# Mutational analysis of a minibinder against a DUF1801 domain-containing protein

The target is a DUF1801 domain-containing protein from Actinomycetes.

Target sequence: MDEAVRRYRDEIAGPHQPLFDRLHRLILTTCPDAEVALSYGMPTYRVGTRRLNVGAWKHGLSLYVSPNRDGGFSTRHPELAAGKGTIKLSTDAAAGISDKEFQDLIRAALCN

Starting binder: MLRLELAGIGLEKIGENTIRITVVDPEEIEDEKELKRAVNAVKDFMKENGISASKEEIRKVLEELLQ

Structure prediction before any mutation:
Amino acid sequence: MDEAVRRYRDEIAGPHQPLFDRLHRLILTTCPDAEVALSYGMPTYRVGTRRLNVGAWKHGLSLYVSPNRDGGFSTRHPELAAGKGTIKLSTDAAAGISDKEFQDLIRAALCN
Amino acid sequence: MLRLELAGIGLEKIGENTIRITVVDPEEIEDEKELKRAVNAVKDFMKENGISASKEEIRKVLEELLQ
């Protein structure tokens, strides 16, 4: 893990760190060629010109995805969607989302 | 890059040296740590579009938008 990203992770509020670790692992196992660095003030995962941003905030984590590149996630979970490409994840909401569904999102954002 | 939405804000290049900043979700910019994140997001977006501004200038704009 990039040192700046590791520092960012260590500064995430303790209850939200497990969700970050879960997403980090799922991103890198789903898209092994993904590189992570700190960009736009948050961990940013890239494959070629594609990007997926993971940012921590007061009530959890958000995923920031290019519009129409979330594999239908926002359509299936409209209560988690905000704006054009923001997916808000509390710890409780994320516990109800399977690894497979997160992997489908990650694949749509970075791999295809 | 002409348009980006993250960190509770929308960012759009609308001219050679002009960007538009919109607050999409003020809840994501409630605390100092989150405001600093938004400042960094704006600065990186501006840099990718060839526009220069200090973090202090960006922060002042964001603070005005959040009033």

All structures, and all judgements of stronger, weaker or unchanged binding, are computed rather than measured.

## 1. Position 6

With L to F at binder position 6, predicted recognition of the target is far poorer. On the first strand, L6 rests against target Y40, N53 and Y64. Phenylalanine keeps both tyrosines but loses N53, suggesting that a rigid ring fits this space less well.

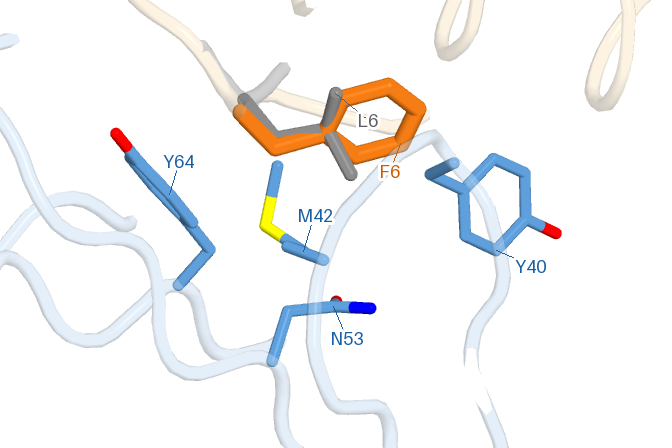
L to F at position 6, with the old side chain gray, the new orange, and target Y40, M42, N53 and Y64 blue. Throughout, dashed lines are the polar contacts of just the one model drawn; the discussion ignores those that don't recur across predictions.

## 2. Position 45

Against the incumbent, still the starting design, F to L at position 45 is predicted to bind far worse. Either residue, on the first helix, only grazes target Y40. Binder R37 loses contact with target G41 and Y64, although binder E5 gains a hydrogen bond to target T86. The phenylalanine may help position the helix.

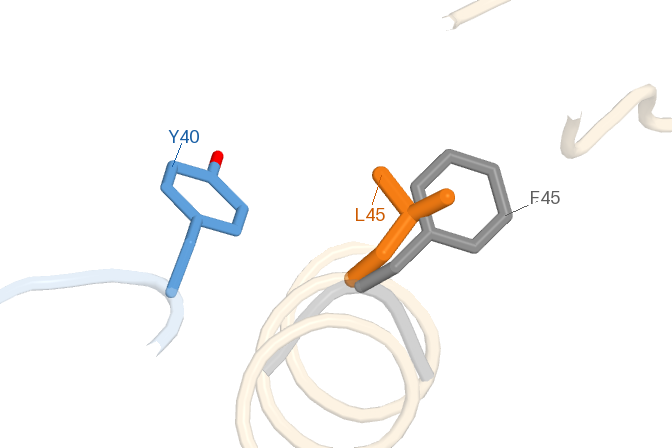
F to L at position 45, beside target Y40.

## 3. Positions 6, 7 and 30

With L to F at position 6, A to L at 7 and E to A at 30, modelled binding deteriorates sharply. In the incumbent's loops, the A7 backbone hydrogen-bonds to target Y64 and E30 pairs with target K58. The mutant cannot be placed reliably. F6 is already unfavorable alone, so the other mutations' effects remain unknown.

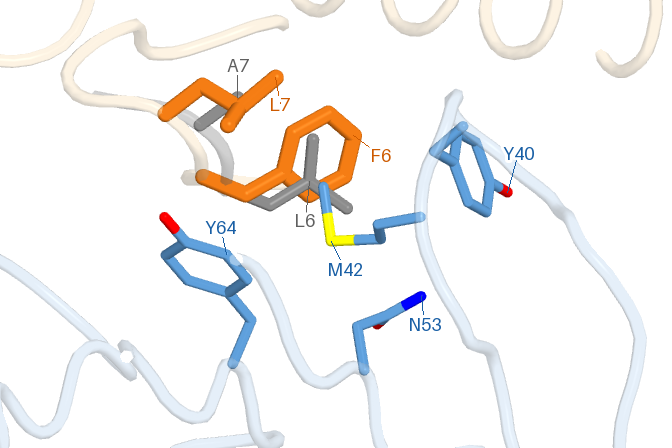
L to F at position 6 and A to L at 7, near target Y40, N53 and Y64.

## 4. Positions 6 and 25

Combining L to Y at position 6 with D to E at 25 leaves a much weaker predicted binder, with no dependable pose. Tyrosine again puts a ring in leucine's place, while glutamate lengthens a loop side chain salt-bridged to target K88. Either could be responsible.

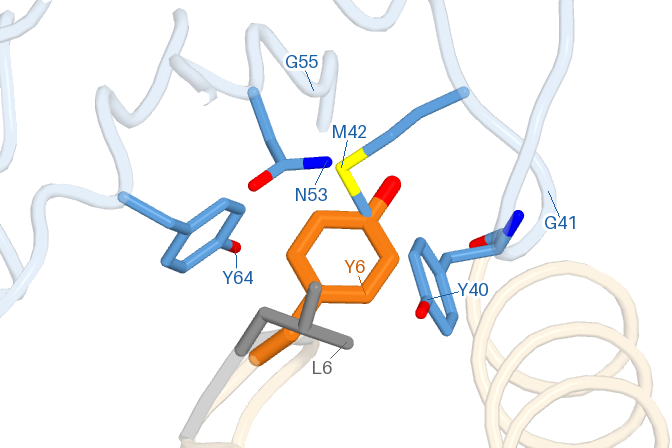
L to Y at position 6, overlaid on the incumbent's pose, with target Y40, N53 and Y64.

## 5. Position 5

The computed verdict on E to Q at position 5 is essentially unchanged binding. Like glutamate, glutamine on this strand lies against target G83 and K84 and bonds to the K84 backbone, so the charge seems dispensable. Added hydrogen bonds to target A82 and T86 bring no clear benefit, and E5 stays.

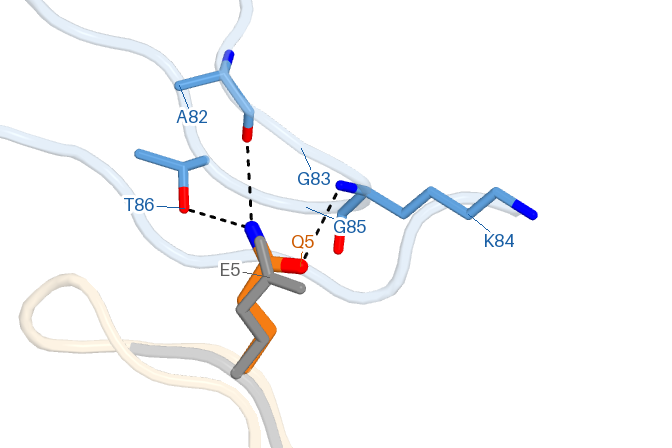
E to Q at position 5, beside target A82 through T86.

## 6. Positions 37 and 41

In the mutant with R to I at position 37 and A to R at 41, predicted recognition is far poorer. Helix residue R37 touches target G41 and M42 and hydrogen-bonds to target A56 and Y64, whereas isoleucine holds no lasting contact. Binder R41 adds a bond to the target's Y40 backbone. The lost polar contacts may matter, but neither mutation is isolated.

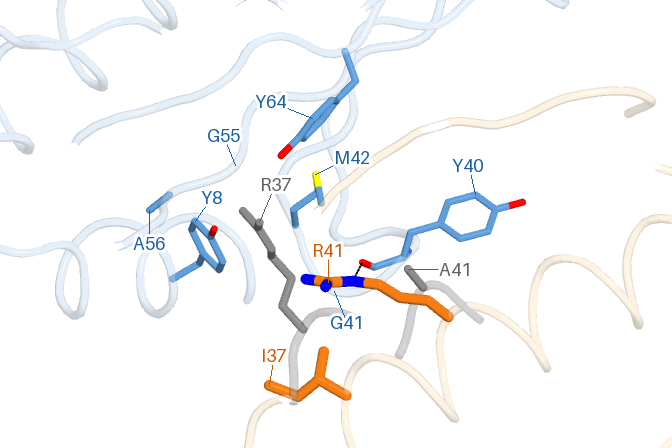
R to I at position 37 and A to R at 41, with target Y40, M42, A56 and Y64.

## 7. Positions 1, 3 and 28

The mutant with M to W at position 1, R to Q at 3 and E to W at 28 is predicted to bind far worse, and its placement is uncertain. Binder M1 and R3 scarcely engage the target, but loop residue E28 hydrogen-bonds to target S62 and Y64. Tryptophan may be too bulky there, though the other mutations could contribute.

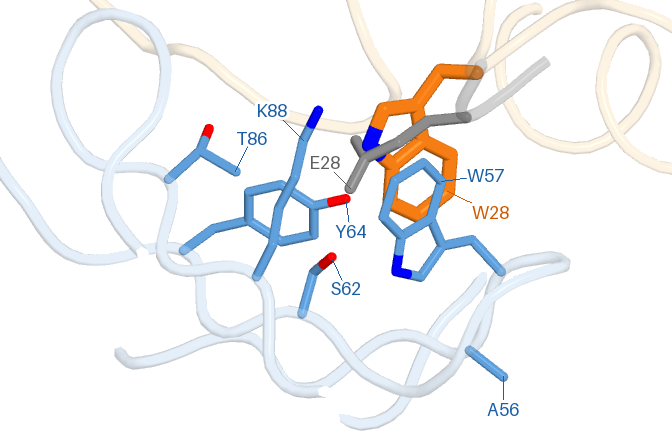
E to W at position 28, among target W57, S62, Y64 and K88.

## 8. Positions 33 and 44

With K to Q at position 33 and D to S at 44, both helical, modelled binding improves. Glutamine gives up a backbone contact with target E11, while serine preserves aspartate's packing and hydrogen bond at target Y40. Binder E5 gains bonds to the backbone of target G85 and T86, perhaps outweighing binder R37's lost packing on target G41 and M42. Both mutations enter the incumbent.

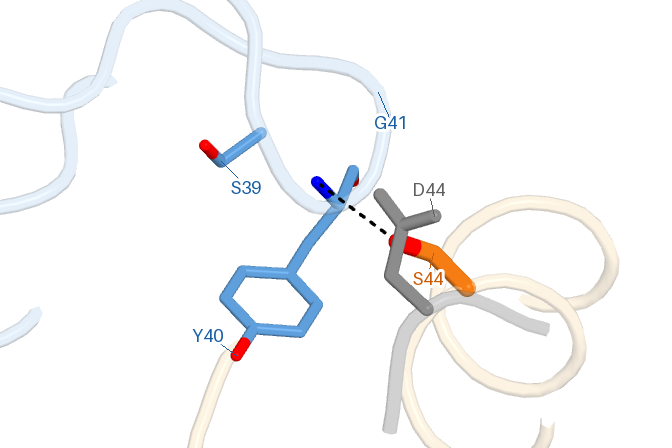
D to S at position 44, beside target S39, Y40 and G41.

## 9. Positions 7 and 48

Changing A to K at position 7 and E to Y at 48 leaves a much weaker predicted binder. Lysine reaches the backbone of target A56, but tyrosine on the helix loses glutamate's hydrogen bond to target Y40. The binder shifts, and its E5 loses the newly gained backbone bonds, which may account for the decline.

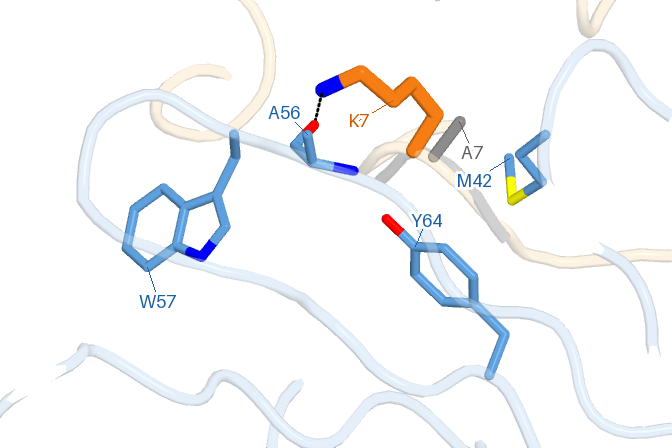
A to K at position 7, with target M42, A56, W57 and Y64.

## 10. Position 24

The computed verdict on V to E at position 24 is greatly reduced binding. This loop valine only brushes target A82 and G83, and glutamate finds no stable partner. Binder E5 again loses its backbone partners at target G85 and T86, suggesting an indirect cost in this pose.

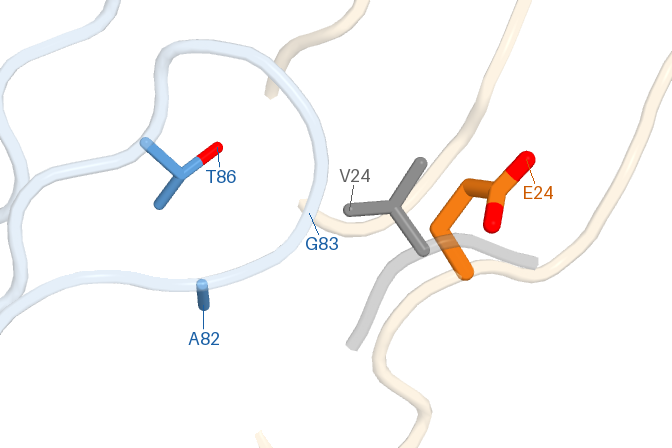
V to E at position 24, near target A82, G83 and T86.

## 11. Position 25

With D to W at position 25, predicted recognition is far poorer, and no reliable pose emerges. Aspartate sits against target A82 and forms a salt bridge with target K88. A large neutral ring cannot replace that pairing and may crowd the loop.

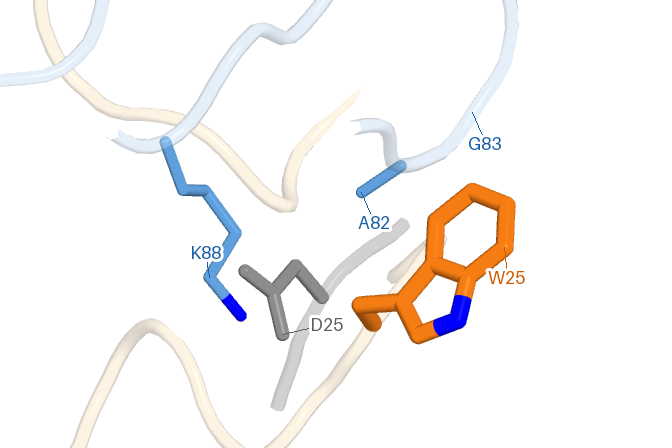
D to W at position 25, overlaid on the incumbent's pose, with target A82, G83 and K88.

## 12. Position 5

Compared with the incumbent, E to D at position 5 is expected to bind worse. Glutamate hydrogen-bonds along target K84, G85 and T86, whereas aspartate merely skims target Y64 and K84. Given the earlier tolerance of glutamine, reach appears more important than charge.

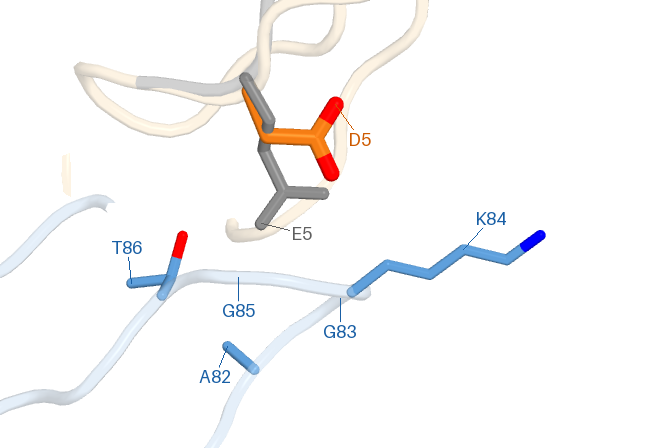
E to D at position 5, beside target A82 through T86.

## 13. Positions 5 and 31

With E to L at position 5 and D to S at 31, modelled binding falls steeply and the complex cannot be placed with confidence. Leucine cannot make glutamate's side-chain hydrogen bonds, and serine cannot reproduce the salt bridge from binder loop residue D31 to target K58. Either loss could contribute.

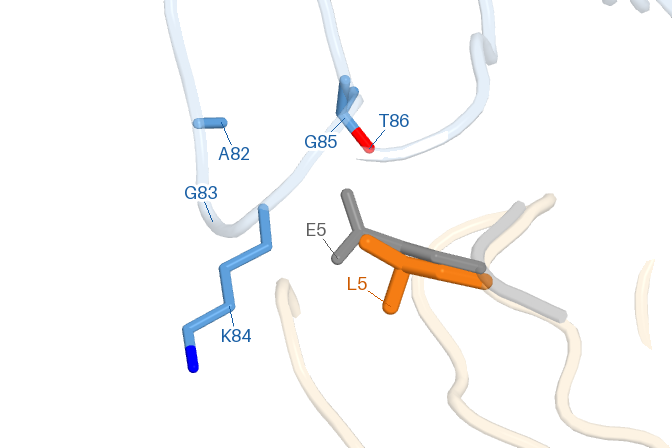
E to L at position 5, beside target A82 through T86.

## 14. Position 41

Changing A to I at position 41 yields a stronger predicted binder, which becomes the incumbent. Both residues lie against target Y40, and the larger hydrophobic side chain plausibly covers it better. Binder E27 gains contact with target H59, while binder L6 leaves target N53 and binder S44 loses its hydrogen bond to Y40.

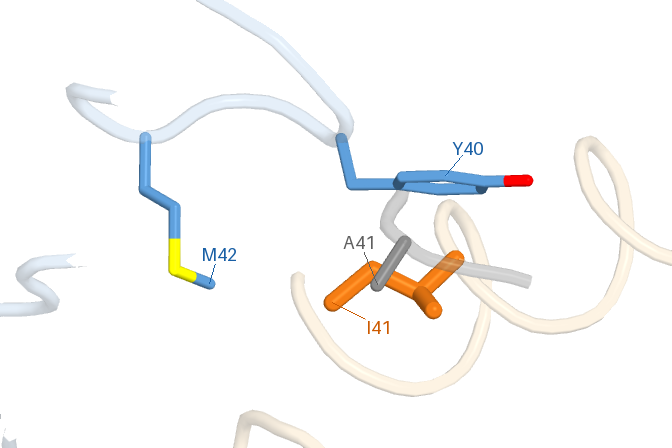
A to I at position 41, with target Y40 and M42.

## 15. Positions 24, 28 and 37

For V to E at position 24, E to A at 28 and R to N at 37, the computed verdict is improved binding, and all three are carried forward. Position 24 loses contact with target A82, alanine trades target W57, S62 and Y64 for T86, and asparagine keeps arginine's bond to the target's A56 backbone.

The pose shifts, with binder D25 taking over target G83 and K84 from binder E5. This rearrangement may explain why E24, unfavorable alone, is now accommodated. No single mutation can be credited.

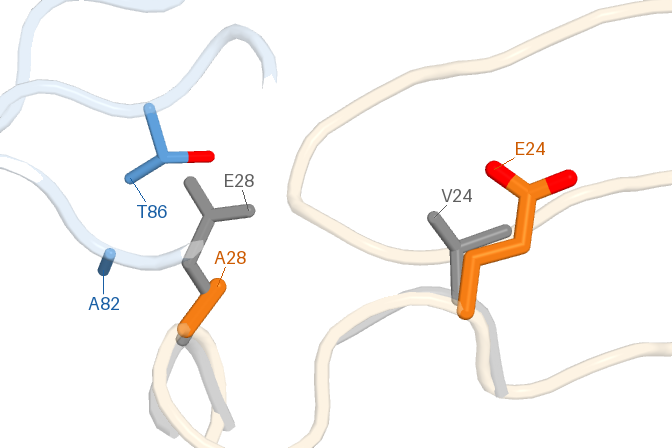
E to A at position 28 and V to E at 24, with the old binder overlaid on the new pose, near target A82 and T86.

## 16. Position 7

With A to S at position 7, predicted recognition is far poorer. Both residues rest on target Y64, so the contacts do not explain the result. A hydroxyl may be costly to bury there.

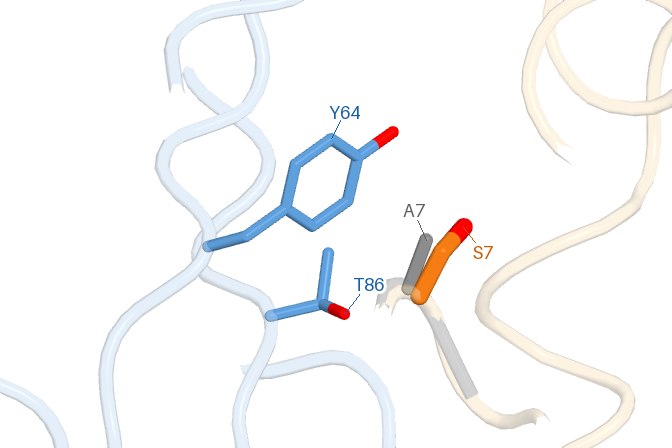
A to S at position 7, with target Y64 and T86.

## 17. Position 48

Against the incumbent, E to L at position 48 is predicted to bind about equally well and is not adopted. Both side chains only graze target Y40 in this pose, which probably explains the tolerance.

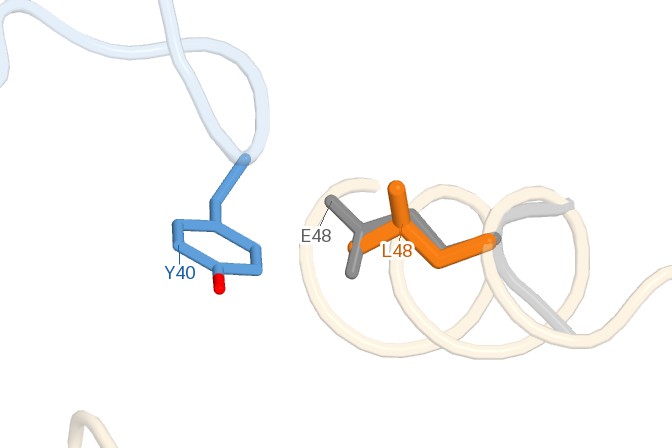
E to L at position 48, near target Y40.

## 18. Position 34

With E to Q at position 34, modelled binding declines. This helix position still lies against target W57, but the neutral amide loses the salt bridge to target K88. Because the side chains are similar in size, charge is the likely cause.

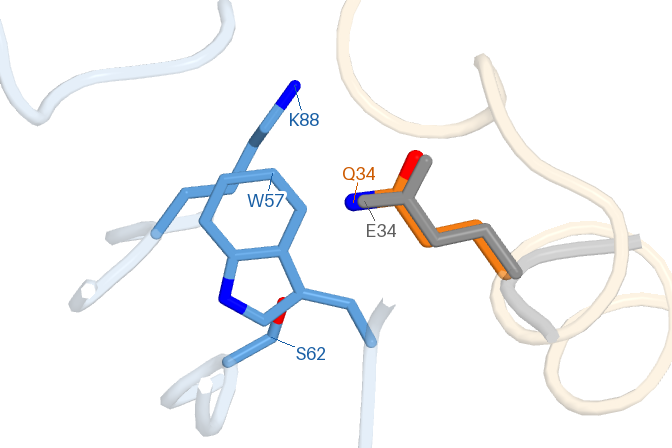
E to Q at position 34, with target W57, S62 and K88.

## The resulting design

The best design, predicted with a confident interface to bind far better than the start, carries the new residues E24, A28, Q33, N37, I41 and S44.

Final sequence: MLRLELAGIGLEKIGENTIRITVEDPEAIEDEQELKNAVNIVKSFMKENGISASKEEIRKVLEELLQ

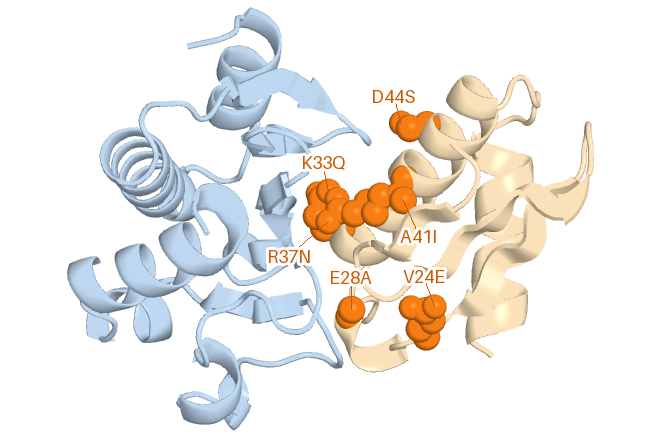
The final complex, with the target pale blue, the binder pale orange and mutated side chains as orange spheres.

The predictions favor aliphatic binder residues over target Y40, M42 and Y64: leucine at 4 and 6, alanine at 7 and isoleucine at 41, with F45 retained nearby. They also favor a negative charge at 34, which joins binder E30 in pairing with target K88. Polar binder residues D25, E27, D31 and N37 bond to the target's backbone at K84, G83, K58 and A56, respectively. The small A28 and S44, like E24, Q33 and N37, are supported only in combination.

The predictions disfavor rings at binder position 6, serine at 7, tryptophan at 25, a neutral amide at 34 and leucine at 45. Position 5 prefers a long polar side chain to a short one, although this, like most of these preferences, comes from before the final shift in pose.